Designing a nanobody against a Nostoc DUF2262 protein

The target is a DUF2262 domain-containing protein from an unclassified Nostoc, possibly just one domain of it. Its binding site spans a helical stretch, two loops and a strand near the C-terminus.

Target sequence: MSTNDNDKVKSALDRANSVIRELKHYDKTAKKYAVEQLLKLKNETWLDEGETLTSEEFKNRMTLEGLVFFPDGEAEFYYNDGNLFFGHCILIKMDKHNCFVDASIRG

Starting nanobody: QVQLVESGGGSVQAGGSLRLSCAASGYTYDLLFIAWFRQAPGKGDERVAVIDLIRGKTNYADSVKGRFTISQDNAKNTVYLQMNSLKPEDTALYYCASGSYDRPQIENLNWGQGTQVTVSS

Predicted starting complex, target first:
Amino acid sequence: MSTNDNDKVKSALDRANSVIRELKHYDKTAKKYAVEQLLKLKNETWLDEGETLTSEEFKNRMTLEGLVFFPDGEAEFYYNDGNLFFGHCILIKMDKHNCFVDASIRG
Amino acid sequence: QVQLVESGGGSVQAGGSLRLSCAASGYTYDLLFIAWFRQAPGKGDERVAVIDLIRGKTNYADSVKGRFTISQDNAKNTVYLQMNSLKPEDTALYYCASGSYDRPQIENLNWGQGTQVTVSS
């Protein structure tokens, strides 16, 4: 591992520790972002046996299962979907400035 | 970019059957799901059926359960809606939408232009 790569790995670890220290805040904010991005998709296209979901019902199904921190300062939050989208993973991306900027479905 | 083309619409007597197709072309590697909608005269859009193209799971609106079946053709990225025991209330423009893994938000869906179904009593 080169000196430049070692510096980027150390920076990513420092950032991971910082985010994990405030994990409840980031989890809550990521779920709010997921609602903004995906609640309408759920309610308008992914049919369910029950009624449409509220914001709180959507968030309550999500469970944080993984975090990935990249050397460039980006981070990925992986959520179990609680069967919102038939068991696919919900991925929420955070940029190097701690802003959530993308939501996608994985798996 | 994904393009969707519906086909199979037409006129049929009540109690009859029709099979609609939704053919996807273009960058279909990222497709996650295809859903059918319908718009009846003077009514808002109604969700009809959805299929998860990866897991094969399906779901249906209560109004069509037991009468309509959504299925897929793995080789050609075509989804079918088999409509049996048709009622005059099923008269509508039927159209499909597709969504992707990377950009699944409702505003990023790809929409077909639709195929008309008319059911006479």
């Amino acid at each position: 591992m080169s000196t430049n790569d070692n510096d980027k790995v150390k920076s990513a670890l420092d950032r991971a520790n910082s985010v994990i220290r405030e994990l409840k805040h980031y989890d809550k904010t990521a779920k709010k972002y997921a609602v903004e991005q995906l609640l309408k998709l759920k309610n308008e296209t992914w049919l369910d046996e029950g009624e449409t979901l509220t914001s709180e019902e959507f968030k309550n199904r999500m469970t944080l299962e993984g975090l990935v921190f990249f050397p460039d300062g980006e981070a990925e939050f992986y959520y179990n979907d609680g069967n919102l989208f038939f068991g696919h993973c919900i991925l929420i991306k955070m940029d190097k400035h701690n802003c959530f900027v993308d939501a996608s479905i994985r798996g | 970019q994904v393009q969707l083309v519906e086909s199979g619409g037409g006129s049929v007597q009540a109690g009859g059957s029709l099979r609609l197709s939704c053919a996807a072309s273009g960058y279909t590697y990222d497709l996650l799901f295809i859903a059918w909608f319908r718009q009846a005269p003077g009514k808002g859009d109604e969700r009809v059926a959805v299929i998860d193209l990866i897991r094969g799971k399906t779901n249906y609106a209560d109004s069509v359960k037991g009468r309509f079946t959504i299925s897929q053709d793995n080789a050609k990225n075509t989804v079918y809606l088999q409509m049996n025991s048709l009622k005059p209330e099923d008269t509508a423009l039927y159209y499909c939408a597709s969504g992707s893994y990377d950009r699944p938000q409702i505003e990023n869906l790809n929409w077909g232009q639709g195929t008309q179904v008319t059911v006479s009593s």

All structures and binding outcomes here are computed rather than measured. Numbering is sequential along each chain, not by an antibody scheme. Edits always change the binder, and each variant is made from and compared with the best design so far.

Problem: CDR2 residue N59 touches target L47 and F86 and hydrogen-bonds to the L47 backbone. Does N59L improve predicted affinity?

Solution: Yes, predicted affinity is better, and N59L is carried forward. Leucine gives up the hydrogen bond and lies against target W46, D48 and F86. A nonpolar side chain probably suits the two aromatic rings better than an amide does.

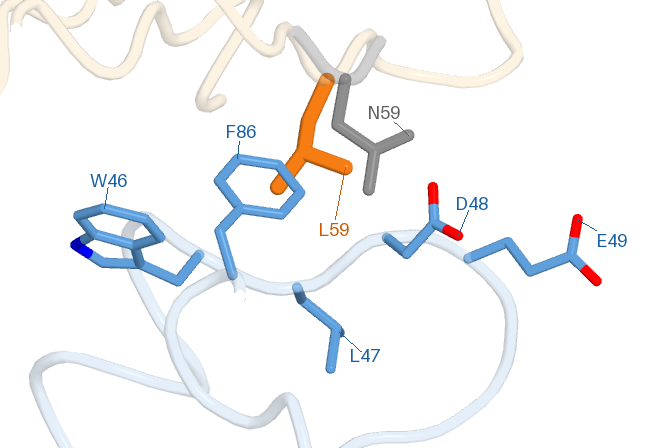
N59L near target W46, L47, D48 and F86, with the old side chain gray, the new one orange and target residues blue. Here and below, any dashes link polar atoms that lie close in one sampled model; some don't hold up in repeat predictions, and the text doesn't count them.

Problem: CDR3 residue D102 forms a salt bridge with target R106. Give a verdict on D102W: tighter, looser or the same predicted binding?

Solution: Much looser, as modelled. Tryptophan contacts target L47 and I105, with a backbone hydrogen bond to the latter, but the salt bridge is gone. Losing the charge pair and accommodating a bulky ring may both be costly.

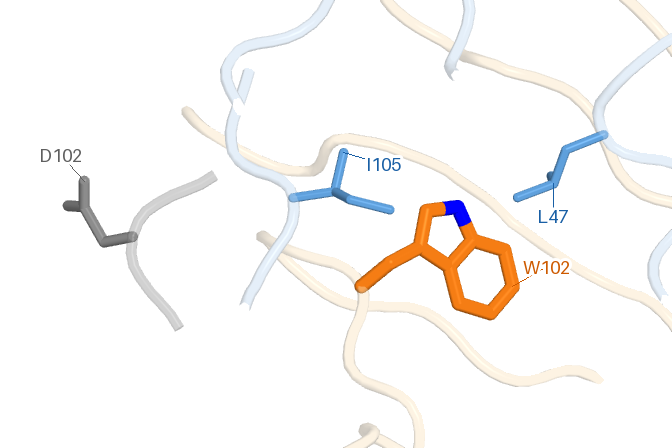
D102W near target L47 and I105, with the old binder laid onto the new pose.

Problem: CDR1 residue L32 rests on target W46, H88 and I105. Would dropping L32I from the panel mean missing a better predicted binder?

Solution: No, predicted binding declines. Isoleucine keeps target H88 and I105 but loses W46. It branches closer to the backbone than leucine, which probably spoils its reach to the tryptophan.

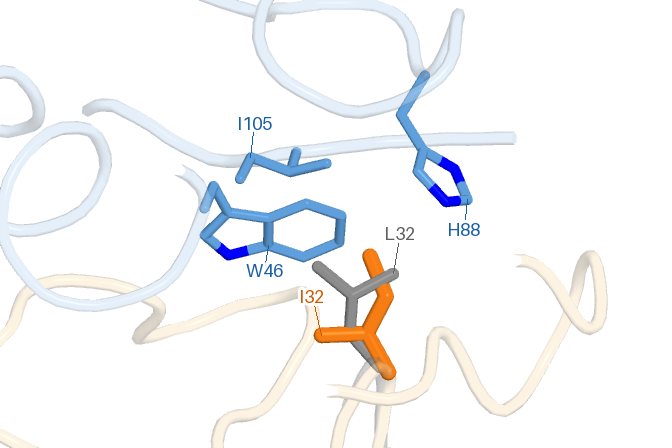
L32I beside target W46, H88 and I105.

Problem: CDR1 residue F33 sits against target L41, T45 and W46. True or false: F33M weakens predicted binding.

Solution: False; predicted binding barely shifts, and F33 stays. Methionine loses target L41 but holds T45 and W46, suggesting that a flexible nonpolar chain can replace the ring.

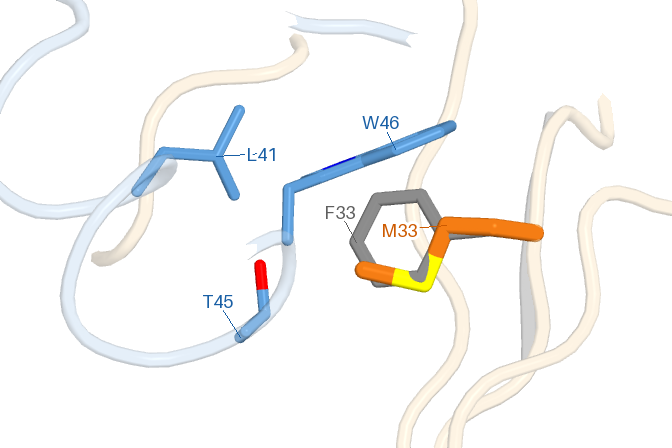
F33M beside target L41, T45 and W46.

Problem: CDR2 residue D52 touches target W46, F86 and H88, hydrogen-bonding to H88. CDR3 residue Q105 hydrogen-bonds to target Q37 and the A103 backbone. Is predicted binding lost with D52Y plus Q105N?

Solution: Yes, predicted binding falls sharply, and the binder cannot be placed reliably. Tyrosine may crowd the aromatic cluster, and the shorter asparagine may miss its partners, but neither edit can be blamed individually.

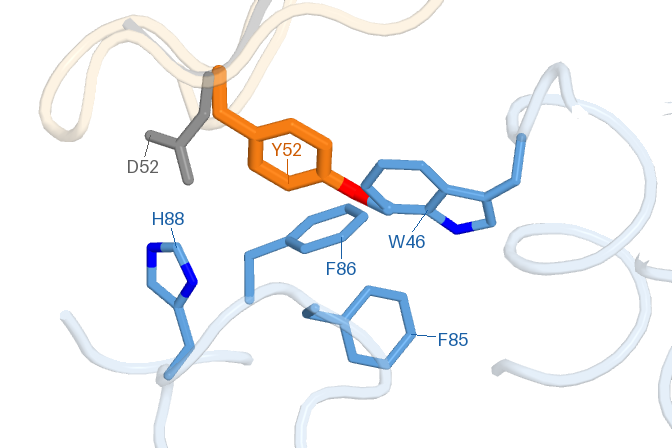
D52Y with target W46, F85, F86 and H88.

Problem: Binder L59 contacts target W46, D48 and F86. Does L59V improve predicted affinity?

Solution: No, predicted affinity is poorer. Valine keeps target D48 and F86 but appears too short to reach W46, a contact that asparagine also lacked.

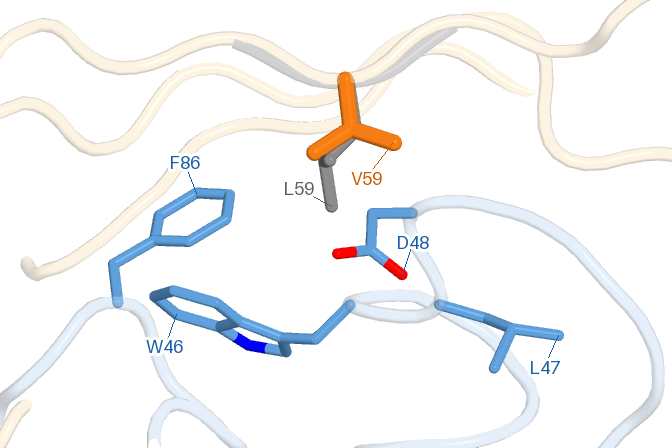
L59V near target W46, L47, D48 and F86.

Problem: L59F puts a ring in place of that same leucine, which meets target W46, D48 and F86. Is predicted binding tighter, looser or the same?

Solution: Looser, as modelled. Phenylalanine touches target W46, L47 and F86 but not D48, and binder D52 loses contact with F86. New backbone hydrogen bonds nearby do not rescue it. Reaching W46 seems insufficient if extra bulk disturbs the surrounding fit.

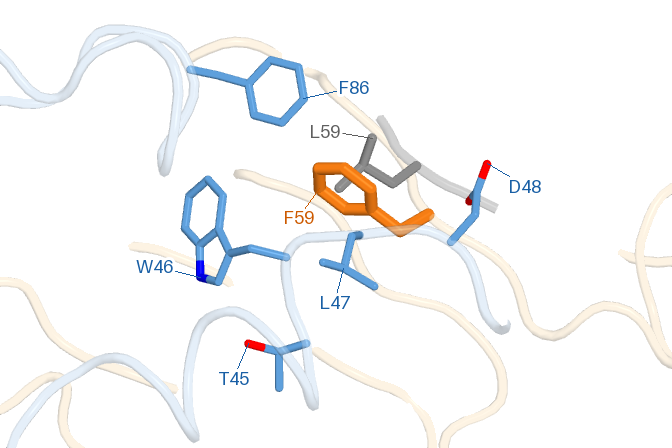
L59F among target T45, W46, L47, D48 and F86.

Problem: CDR3 residue L109 only grazes target L41 and T45. Would skipping L109H mean missing a better predicted binder?

Solution: No, predicted binding declines. Histidine makes equally faint contact, while binder I106 loses target L41. The cost may be indirect, through the shape of CDR3.

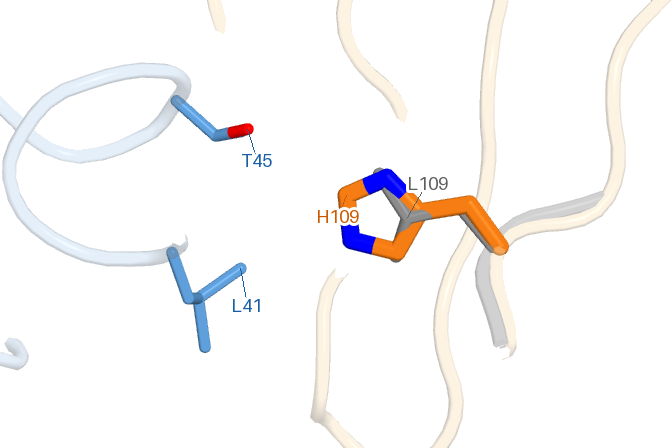
L109H near target L41 and T45.

Problem: CDR2 residue V50 makes only marginal contact with target T45. True or false: V50H weakens predicted binding.

Solution: False, predicted binding is stronger, and V50H is carried forward. Histidine hydrogen-bonds to the target T45 backbone and leans on W46. It probably fills underused space, outweighing a lost salt bridge between binder K65 and target E49.

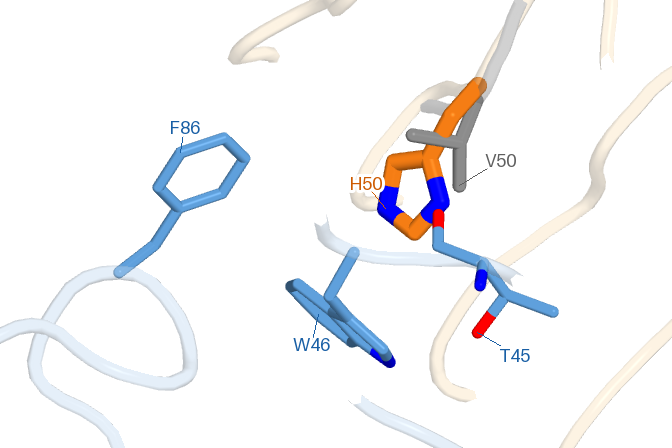
V50H near target T45, W46 and F86.

Problem: Binder L32 touches target W46, H88 and I105, while binder F33 touches target L41, T45 and W46. Is predicted binding lost with L32R plus F33K?

Solution: Yes, predicted binding drops steeply, with no dependable model of the complex. Burying positive charge against this largely nonpolar patch is a likely cause, although the two edits cannot be separated.

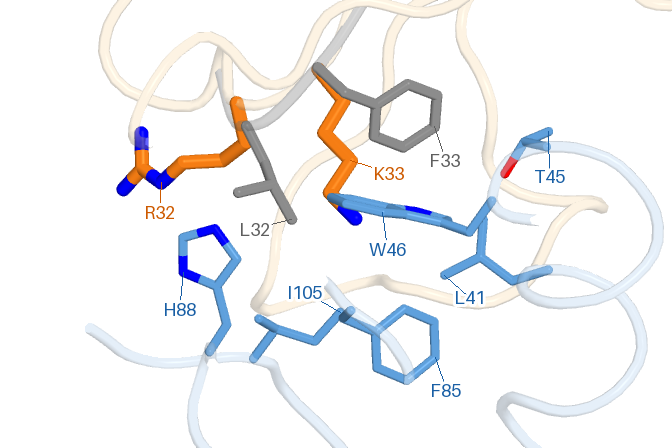
L32R and F33K near target L41, T45, W46, H88 and I105, with the variant laid onto the earlier design's pose.

Problem: Binder L59 meets target W46, D48 and F86, and binder D102 pairs with target R106. Does L59N plus D102Y improve predicted affinity?

Solution: No, predicted affinity is far poorer. Asparagine regains its hydrogen bond to the target L47 backbone but loses leucine's contacts. Tyrosine forms no salt bridge and only skims the target strand. Binder R47 and H50 also lose hydrogen bonds to the target backbone. Earlier variants suggest that both edits could contribute.

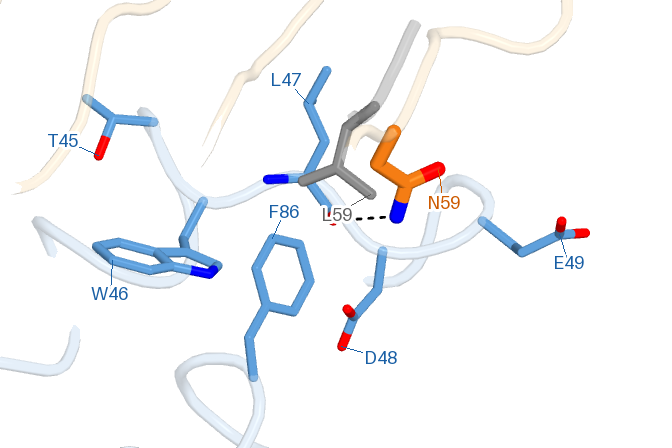
L59N near target W46, L47, D48 and F86.

Problem: Binder Q105 hydrogen-bonds to target Q37 and the A103 backbone. Give a verdict on Q105H: tighter, looser or the same predicted binding?

Solution: Looser, as modelled. Histidine still touches target Q37 but makes neither hydrogen bond, although binder R103 gains a backbone bond to target A103. Glutamine's flexible amide probably bridges helix and strand better than a rigid ring.

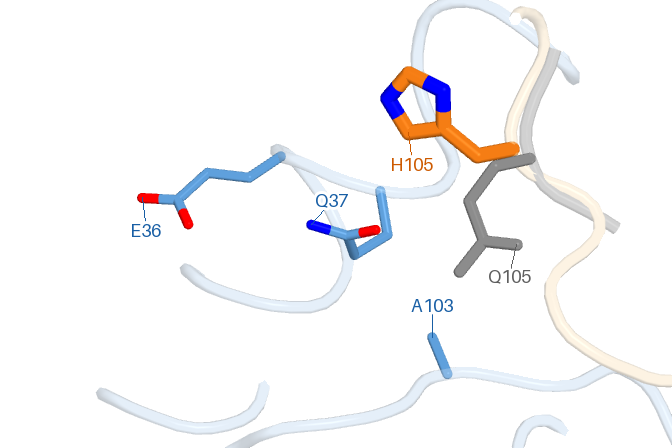
Q105H near target E36, Q37 and A103.

Problem: Binder L109 lies just within reach of target L41 and T45. Would leaving out L109W mean missing a better predicted binder?

Solution: No, predicted binding declines. Tryptophan does engage target L41, E44 and T45, but binder F37 loses target T45 and binder P104 loses target L38. As with histidine, a ring here may unsettle neighboring contacts.

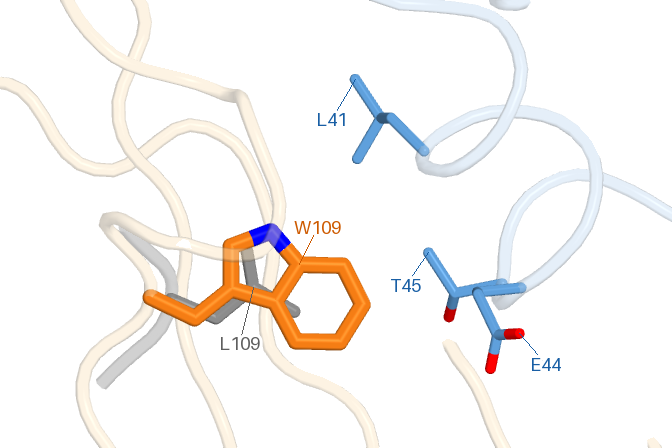
L109W beside target L41, E44 and T45.

Problem: CDR2 residue R55 hydrogen-bonds to the target F86 backbone and touches G87 and H88. True or false: R55K weakens predicted binding.

Solution: False; predicted binding hardly moves, and R55 stays. Lysine keeps the hydrogen bond and lies along target F86 and H88. Either long, positively charged donor seems adequate.

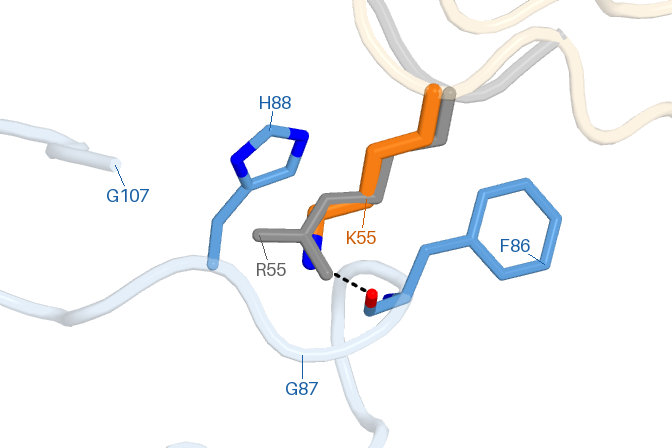
R55K near target F86, G87, H88 and G107.

Problem: Binder R55 bonds to the target F86 backbone, and CDR3 residue P104 nestles against target L38, A103, S104 and I105. Is predicted binding lost with R55F plus P104M?

Solution: Yes, predicted binding is far weaker, and no convincing bound arrangement emerges. Phenylalanine's side chain cannot donate the hydrogen bond, and methionine lacks proline's compact rigidity. Either change, or both, could be responsible.

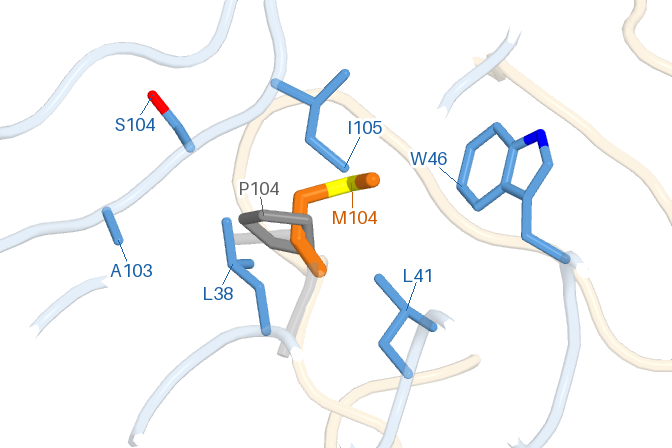
P104M among target L38, L41, W46, A103, S104 and I105.

Problem: CDR2 residue I54 just brushes target H88. CDR3 residue Y101 rests on target I105 and R106 and hydrogen-bonds to the backbones of I105 and G107. Does I54S plus Y101F improve predicted affinity?

Solution: Yes, predicted affinity is better, and both edits are carried forward. Serine remains peripheral. Phenylalanine keeps the target I105 and R106 contacts and adds H88, while binder R55 takes over the hydrogen bond to target G107. This rearrangement may help, but neither edit is tested alone.

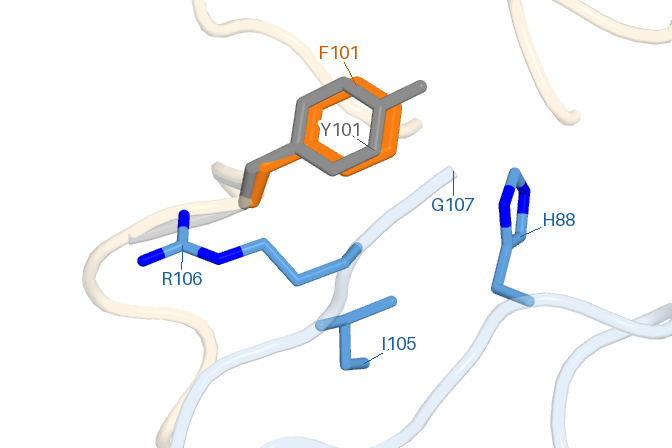
Y101F beside target H88, I105, R106 and G107.

Problem: Binder F101 lies against target H88, I105 and R106 and pairs backbone to backbone with I105. With F101H, is predicted binding tighter, looser or the same?

Solution: About the same, as modelled, so F101 stays. Histidine loses the packing, and binder R55 loses its bond to target G107. However, the backbone pairing persists, and an added hydrogen bond to the target I105 backbone may compensate.

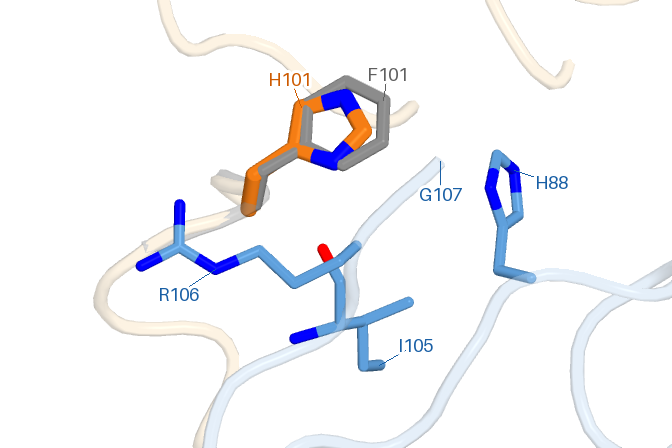
F101H beside target H88, I105, R106 and G107.

The overall best design carries V50H, I54S, N59L and Y101F. It is predicted to bind far better than the starting nanobody, with a confidently modelled interface.

Final sequence: QVQLVESGGGSVQAGGSLRLSCAASGYTYDLLFIAWFRQAPGKGDERVAHIDLSRGKTLYADSVKGRFTISQDNAKNTVYLQMNSLKPEDTALYYCASGSFDRPQIENLNWGQGTQVTVSS

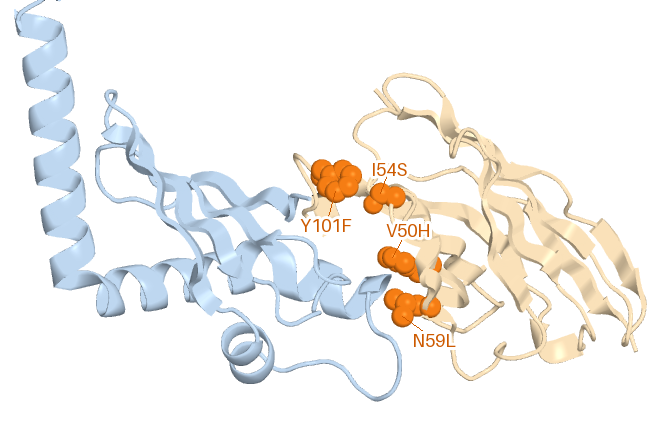
The whole final complex, with the target pale blue, the binder pale orange and side chains that differ from the start as orange spheres.

Around target W46, the predictions favor close, mostly nonpolar packing: leucine at binder positions 32 and 59, and phenylalanine or methionine at 33. Histidine at binder 50 adds a hydrogen bond to the target T45 backbone. At the target's F86–H88 loop, they favor arginine or lysine at binder 55, alongside the retained D52.

Along the target strand, the predictions favor backbone pairing from binder 101, where phenylalanine and histidine do about equally well. They also favor aspartate at binder 102 facing target R106, and glutamine at binder 105 linking target Q37 and A103. Binder D52 and P104 are changed only in paired edits, so their individual importance is uncertain.

The predictions argue against isoleucine at binder 32, positive charges together at 32 and 33, smaller or bulkier replacements for leucine at 59, and aromatic rings at 102 or 109. They favor new contacts that leave the surrounding fit largely intact.